A minibinder for a Panagrolaimus NR LBD domain-containing protein

The binder covers a mostly helical surface near the C-terminal end of the target, an NR LBD domain-containing protein from an unclassified Panagrolaimus. Aromatic and aliphatic side chains lie there among acidic and basic ones, and a short loop runs between the helices. All structures and outcomes here are computed, so better and worse refer to predictions and never to measured affinities.

Target sequence: MDHTDMEEALAVLAGFPFFAELSEIDKMALFNRFWMPFSLLERIYDTLNTLDSASTMDGDFIVLQNGSVFDLNGLLKASNPTILEKTAFEAWHMLVPLMKKIEPHCLEVMYIFCCILWNTSYLDSPISKDGEEVIRRGRLIIHKEMREFYDYDEIQWERIYALRHVLIQTEKCVEEYKKAN

Starting binder sequence: MDFDDFKEEVKEFLAEIKESDDDDDDEEDLVKRLHKIGKKLAKLADEDLSDDDFEELEELLFDAIEIVIEKLE

Predicted starting complex, target first:
């Protein structure tokens, strides 16, 4: 799981031209923070795209990277789950309704991923001054691209509010998961 | 509405929500006020603001969004 999730996250980051401009130390600092919230949210997004809305009404199913379907509520009801399993289920149940309500376009999901990547608030080590400038440019570009995506329509801010709600809750869920470890 | 007036409107909203008691806040009202502010920001984008000025306004709005979401939990 972790190795495959990290490899998928690295493949996504390889496609970001601003990420390639960072020093190896700055890249590692951002990646170490990025991969868990990315992996959680990517699993939710992939599940919602793979299963119909009736199958996900209860928020109970995950599509794994191998394409199989896992029943979260069945596991919780039928077993005595560990604290870590309960924390992961709570994260999933918090985020699935938010994502279902948005029905995000793939570009809107990429916005959330970019915001997670460029958030330096919880890093174990500081980003260099050159790295901070790269990150600033990355933030400017993604926000400009989102304005263009919505064609400057006023609906954009209802969408942005909802996307940032997912962003904030995803990061909180990962931090709670890490604390339970 | 010009840039300076809008900037002050957002700062006043931020100050208000930072000081208000979570128990006294009307969730629906705060979200509606945020969306109105965001719509005004979208209109300012048509007025050819510099990228730095627009980023400054967006960052204030994102700060407000975070506070409102934390109040609603």
């Amino acid at each position: 799981m972790d190795h495959t999730d990290m490899e998928e996250a690295l493949a996504v980051l390889a496609g970001f031209p601003f990420f390639a401009e960072l020093s190896e130390i700055d890249k590692m600092a951002l990646f170490n923070r990025f991969w868990m919230p990315f992996s959680l949210l990517e699993r939710i997004y992939d599940t919602l795209n793979t299963l119909d809305s009736a199958s996900t009404m209860d928020g109970d199913f995950i599509v794994l990277q191998n394409g199989s379907v896992f029943d979260l509520n069945g596991l919780l009801k039928a077993s005595n789950p560990t604290i870590l399993e309960k924390t992961a289920f709570e994260a999933w149940h918090m985020l699935v309704p938010l994502m279902k309500k948005i029905e995000p376009h793939c570009l809107e999901v990429m916005y959330i991923f970019c915001c997670i990547l460029w958030n330096t608030s919880y890093l174990d080590s500081p980003i260099s001054k050159d790295g901070e400038e790269v990150i600033r440019r990355g933030r400017l570009i993604i926000h400009k691209e989102m304005r263009e995506f919505y064609d400057y329509d006023e609906i954009q801010w209802e969408r942005i509010y909802a996307l940032r709600h997912v962003l904030i809750q995803t990061e909180k869920c990962v931090e709670e998961y890490k604390k339970a470890n | 509405m010009d840039f300076d007036d809008f900037k002050e409107e957002v700062k006043e909203f931020l100050a208000e929500i930072k000081e208000s008691d979570d128990d006294d806040d009307d969730e629906e009202d705060l979200v509606k006020r945020l969306h109105k502010i965001g719509k005004k920001l979208a209109k300012l984008a048509d007025e050819d603001l510099s990228d730095d000025d627009f980023e400054e306004l967006e960052e204030l709005l994102f700060d407000a969004i975070e506070i409102v979401i934390e109040k609603l939990e």

The binder has 73 residues, and every residue numbered above 100 belongs to the target. At the start, binder helix 2 lies along Y152, E154, W157, E158 and Y161. Helix 3 runs from R136 and L140 past H143, R147 and W157 to R164 and I168, and the binder's final residue reaches Q169 and K172. Each variant is made from the baseline, the best design so far, and compared with it.

The thing to know about the first variant, K39->Q, L61->F, E66->D and I69->M, is that it weakens the predicted interaction with the target. On helix 2, Q39 adds a hydrogen bond to its contact with E154. On helix 3, F61 rests on W157 as the leucine does, and D66 gains a salt bridge to R164, but M69 keeps Y161 while letting go of H165. The H35 contact with E158, the F62 contact with W157 and the E73 hydrogen bond to Q169 also disappear. These losses may outweigh the new polar bonds, though no single edit can be blamed. The starting design remains the baseline.

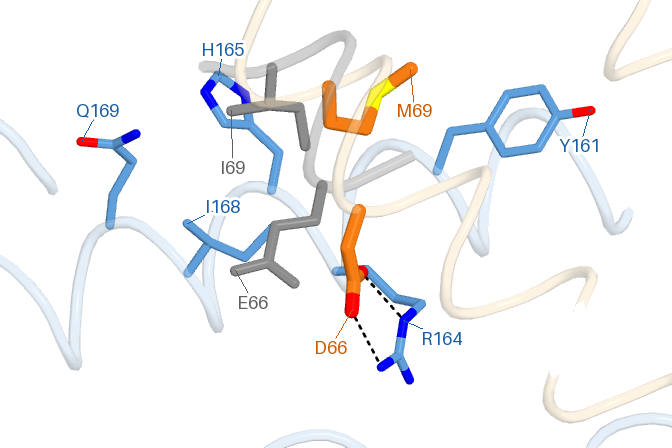
I69->M and E66->D near target Y161, R164, H165, I168 and Q169, with old side chains in gray, new ones in orange and target residues in blue. Here and below, any dashes link polar atoms that lie close in one sampled model; the text follows the consensus of the predictions, so the two can differ.

Within the binder, the paired edits E66->D and E73->Q increase its predicted affinity for the target. The shorter acid at 66 again forms a salt bridge to R164 while staying against I168. In the C-terminal loop, Q73 keeps the hydrogen bond to Q169 and replaces the salt bridge to K172 with a hydrogen bond. F62 gains I160 and I69 gains R164, while D52 loses its salt bridge to R136 and E58 shifts from H143 toward R147. The pair shares the credit, and both edits enter the baseline.

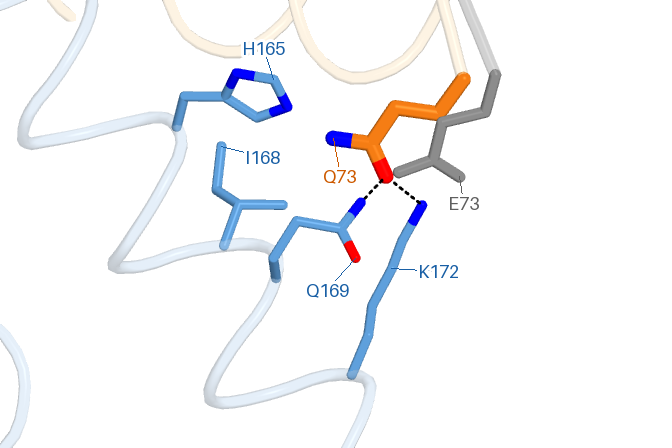
E73->Q beside target H165, I168, Q169 and K172.

What is modeled next is E58->R, on helix 3, and it appears to impair binding severely. The glutamate lies against W157 and R147 and forms a salt bridge with the latter. The arginine touches only H143, and both F62 and I65 lose W157, although D52 regains R136. A long, positive side chain beside R147 probably repels it and unsettles the neighboring packing. E58 stays.

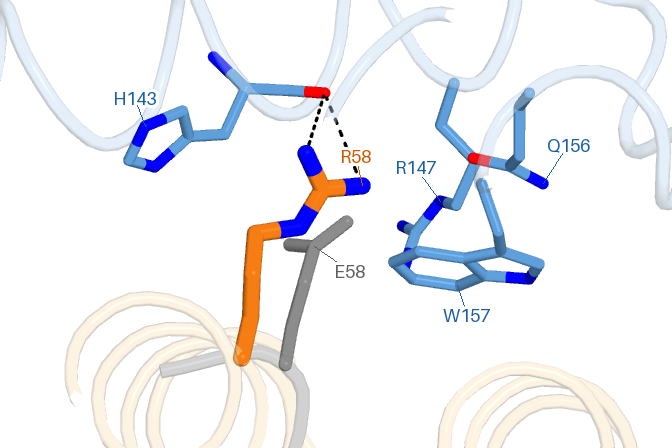
E58->R among target H143, R147, Q156 and W157.

The predicted affinity conferred by V31->K, on helix 2, exceeds that of the baseline. Both side chains lie against Y161, which lysine can do with the hydrocarbon part of its chain. The new charge sits close to the target's K101, normally an unfavorable arrangement. H35 moves from E158 to E154, E58 loosens against R147, and I65 loses W157. These contacts do not explain the gain. K31 is carried forward.

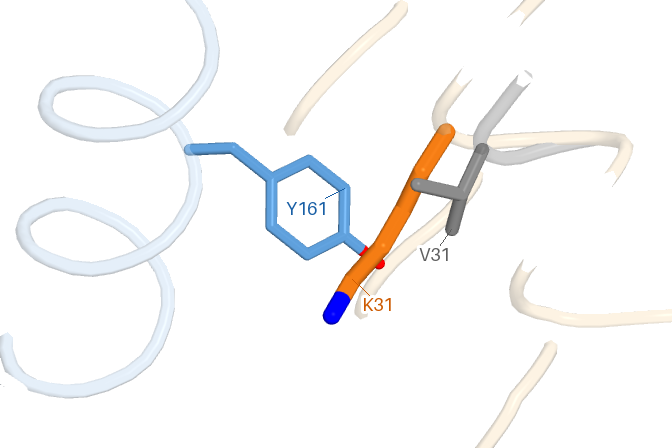
V31->K next to target Y161.

For K39->N, on helix 2, the direction of predicted binding is essentially flat. The lysine touches E154 and, in this baseline, forms a salt bridge with it. The asparagine keeps the contact and hydrogen bonds to both E154 and W157, while H35 gains the E154 backbone and the W157 side chain. The neutral bonds seem to be a fair trade for the charge pair. The baseline keeps K39.

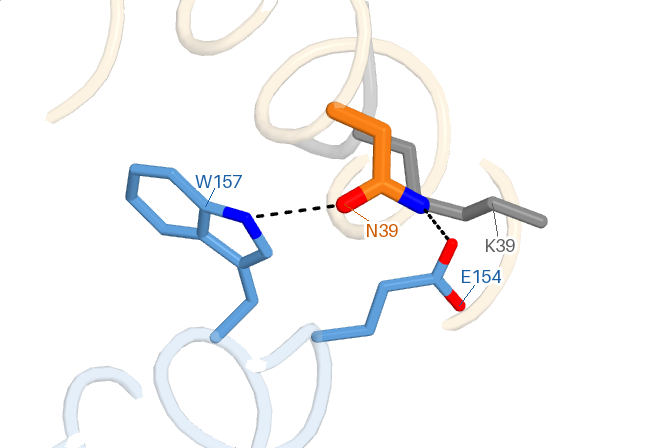
K39->N with target E154 and W157.

The thing to know about E58->A with F62->L, both on helix 3, is that they leave the modeled interaction about where it is. A58 gives up the R147 salt bridge and touches H143. F62 spans H143, W157, I160 and R164, whereas L62 reaches only R164. Q73 loses its bond to Q169, but D51 picks up L140 and a salt bridge to K144, and D52 pairs with R136, which may compensate. Set beside the arginine result, this suggests that removing the acid at 58 is far easier to absorb than reversing its charge. Neither edit is kept.

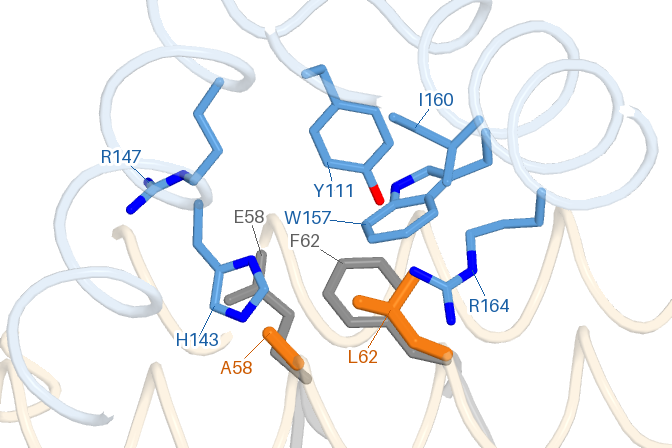
F62->L and E58->A near target Y111, H143, R147, W157, I160 and R164.

On helix 3, the D66->E reversion decreases the binder's predicted affinity. Glutamate still touches I168 but makes no salt bridge to R164. I69 also loses R164 and E70 loses I168, while D51 and D52 gain contacts with L140 and R136. The charge is unchanged, so the likely issue is reach: the shorter aspartate places its carboxylate where R164 can use it. This supports a contribution from D66 to the earlier paired gain, and it stays.

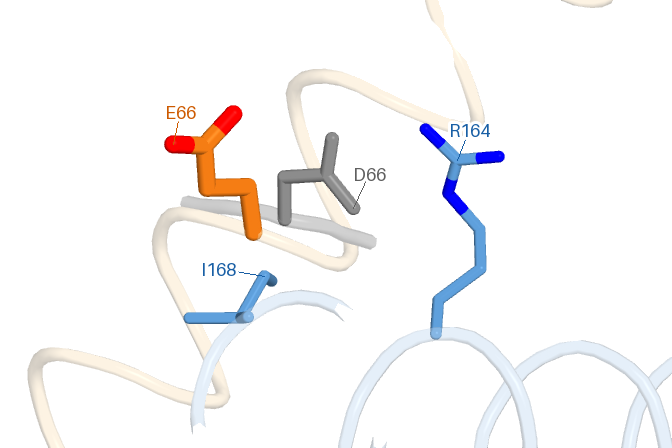
D66->E beside target R164 and I168.

Modeled together, L61->H and D66->L appear to impair binding greatly. In the baseline these helix 3 residues supply a nonpolar contact with W157 and the salt bridge to R164 beside I168. The variant cannot be placed reliably on the target, so there are no new contacts to read. A more polar ring against W157 and the loss of the acid are both plausible causes, and they cannot be separated here. Both edits are dropped.

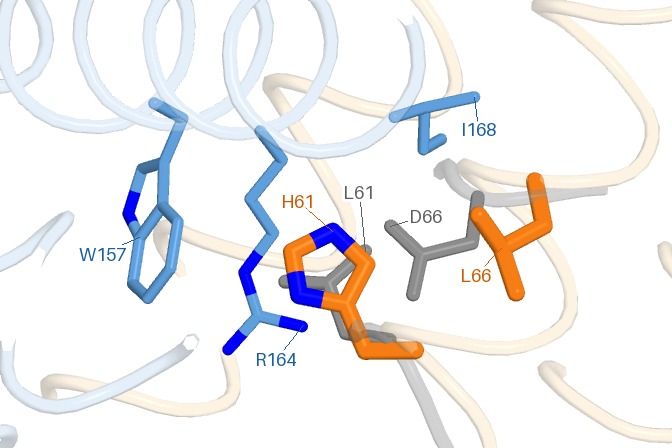
D66->L and L61->H with target W157, R164 and I168.

The affinity expected from K31->Y, on helix 2, trails that of the baseline. Tyrosine keeps the contact with Y161 and removes the positive charge near K101. A45 gains Y152, but H35 loses E154 and E70 loses I168. Lysine is thus favored over both valine and tyrosine, although all of them touch Y161. A flexible chain may suit this spot, but the contacts give no clear reason. K31 remains.

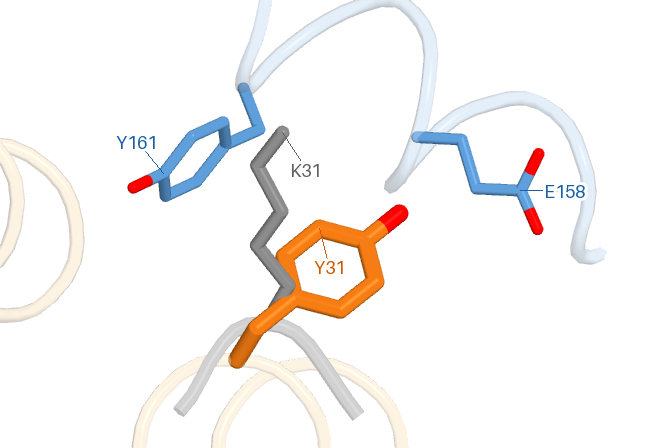
K31->Y near target E158 and Y161.

With A15->E, on helix 1, predicted binding moves neither up nor down to any clear degree. Neither side chain makes a lasting contact with the target. Elsewhere, E58 settles against R147, and E70 swaps its I168 contact for a salt bridge to K172. A position away from the interface would be expected to matter little, and the baseline keeps A15.

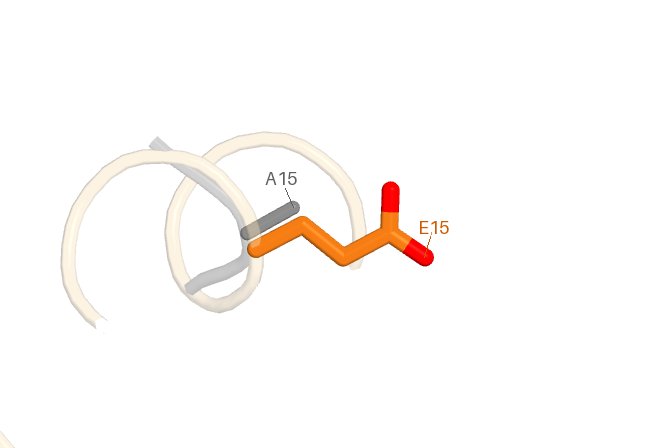
A15->E, with no target residue close enough to be drawn.

The point about L61->I with F62->L, on helix 3, is that the predicted interaction is largely unchanged. I61 preserves the nonpolar contact with W157. L62 holds H143 and R164 but lacks the phenylalanine's contacts with W157 and I160, and I65 comes back onto W157, perhaps making up for it. This patch seems to accept more than one arrangement of hydrophobic side chains. The baseline is unchanged.

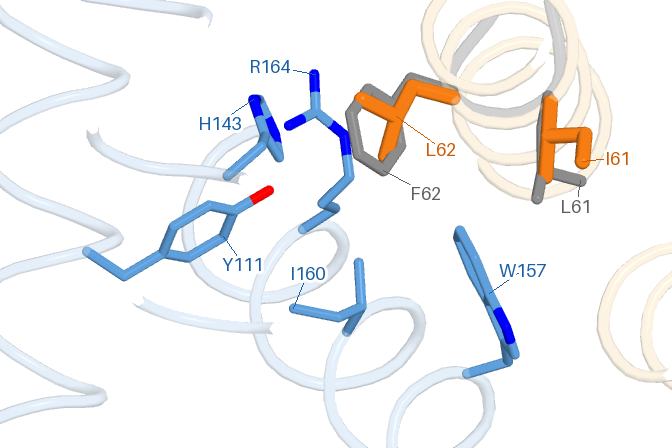
F62->L and L61->I near target Y111, H143, W157, I160 and R164.

Within helix 3, the F62->V edit increases the binder's computed affinity. Valine loses I160 but keeps H143, W157 and R164. E58 gains W157, A42 meets E154, and H35 leaves E154 to hydrogen bond with E158. The K39 salt bridge and the E70 contact with I168 are lost. A compact, branched side chain may let the helices seat better. Shrinking alone may not suffice, since leucine loses W157 and brings no gain in either paired variant. V62 joins the baseline.

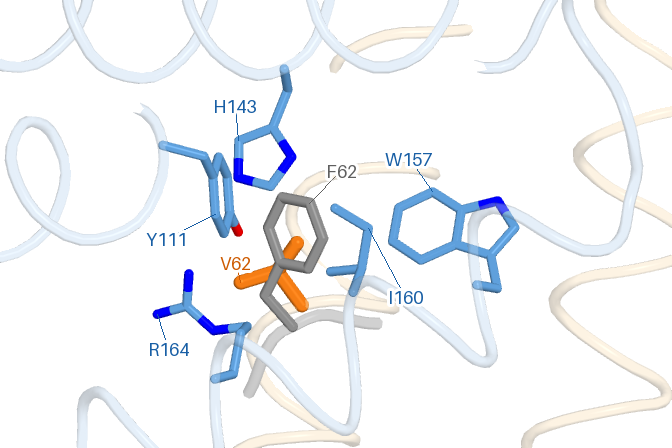
F62->V among target Y111, H143, W157, I160 and R164.

What is modeled in this case is F6->L, D22->K, K39->N and A42->N, and the set appears to enhance binding. Position 6 on helix 1 and position 22 in a loop have no persistent target contact before or after. On helix 2, N39 touches E154 as the lysine does. A42 only touches E154, whereas N42 lies against Y152 and hydrogen bonds to its backbone, to Q156 and to W157. G38 gains a backbone hydrogen bond to W157 and E70 returns to I168, while H35 loses its E158 bond and L41 loses W157. An amide can both donate and accept hydrogen bonds, which makes N42 a plausible source of the gain, but no variant tests it alone. All four edits are carried forward.

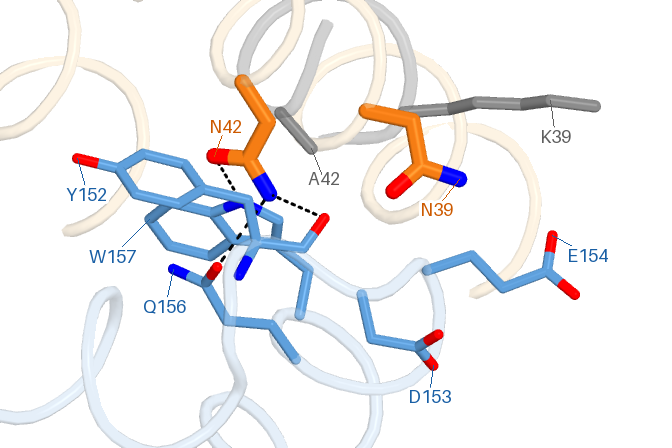
A42->N and K39->N beside target Y152, D153, E154, Q156 and W157.

The predicted affinity with E58->T, on helix 3, roughly equals that of the baseline. Threonine keeps H143 but gives up W157 and the R147 salt bridge. E55 loses L140 and V62 loses W157, while A45 moves from Y152 to R147, D46 meets Y152, and D51 pairs with K144. As with alanine, other contacts seem to cover for the missing acid. E58 is retained.

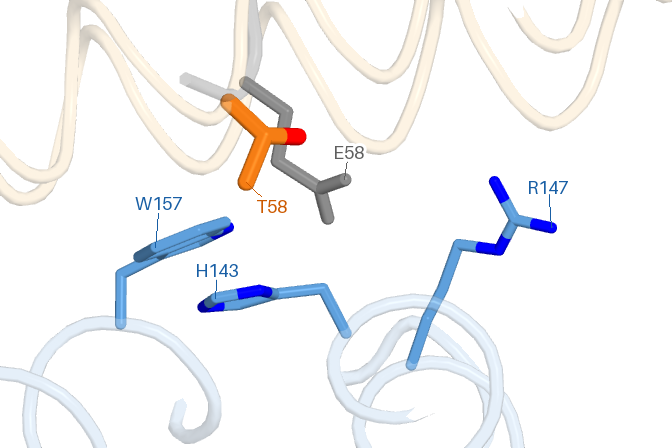
E58->T near target H143, R147 and W157.

For H35->F, on helix 2, the modeled change in binding is negligible. Histidine hydrogen bonds to the E154 backbone, whereas phenylalanine lies against W157, E158 and Y161. The added nonpolar contact presumably offsets the lost bond, and H35 stays.

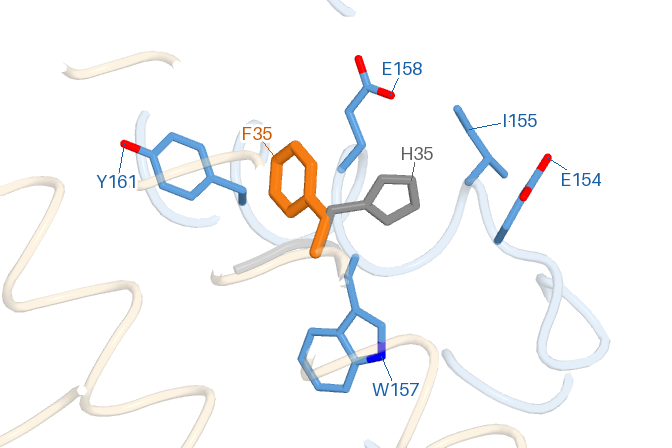
H35->F with target E154, I155, W157, E158 and Y161.

The best design overall carries F6->L, D22->K, V31->K, K39->N, A42->N, F62->V, E66->D and E73->Q. It is predicted to bind far better than the start, and its interface is modeled with confidence.

Final binder sequence: MDFDDLKEEVKEFLAEIKESDKDDDDEEDLKKRLHKIGNKLNKLADEDLSDDDFEELEELLVDAIDIVIEKLQ

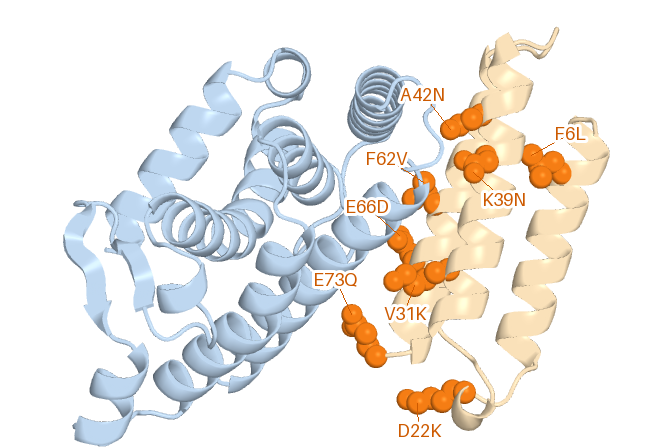
The whole final complex, with the target in pale blue, the binder in pale orange and the side chains that differ from the start as orange spheres.

The predictions favor a binder that covers the target's W157, Y161 and the stem of R164 with aliphatic side chains, here L34, L61, V62, I65, V68 and I69, with valine preferred to phenylalanine at 62. Around that core they favor aspartate over glutamate at 66, to pair with R164, and lysine at 31 beside Y161. The favored designs also have an amide at 42 bonding to Y152, Q156 and W157 and another at 73 bonding to K172, though each is supported only as part of a group of edits. Positions 35 and 39 accept the alternatives tested alone, and 58 can be acidic or small and neutral. The predictions argue against arginine at 58 facing R147, tyrosine at 31, and the combination of histidine at 61 with leucine at 66.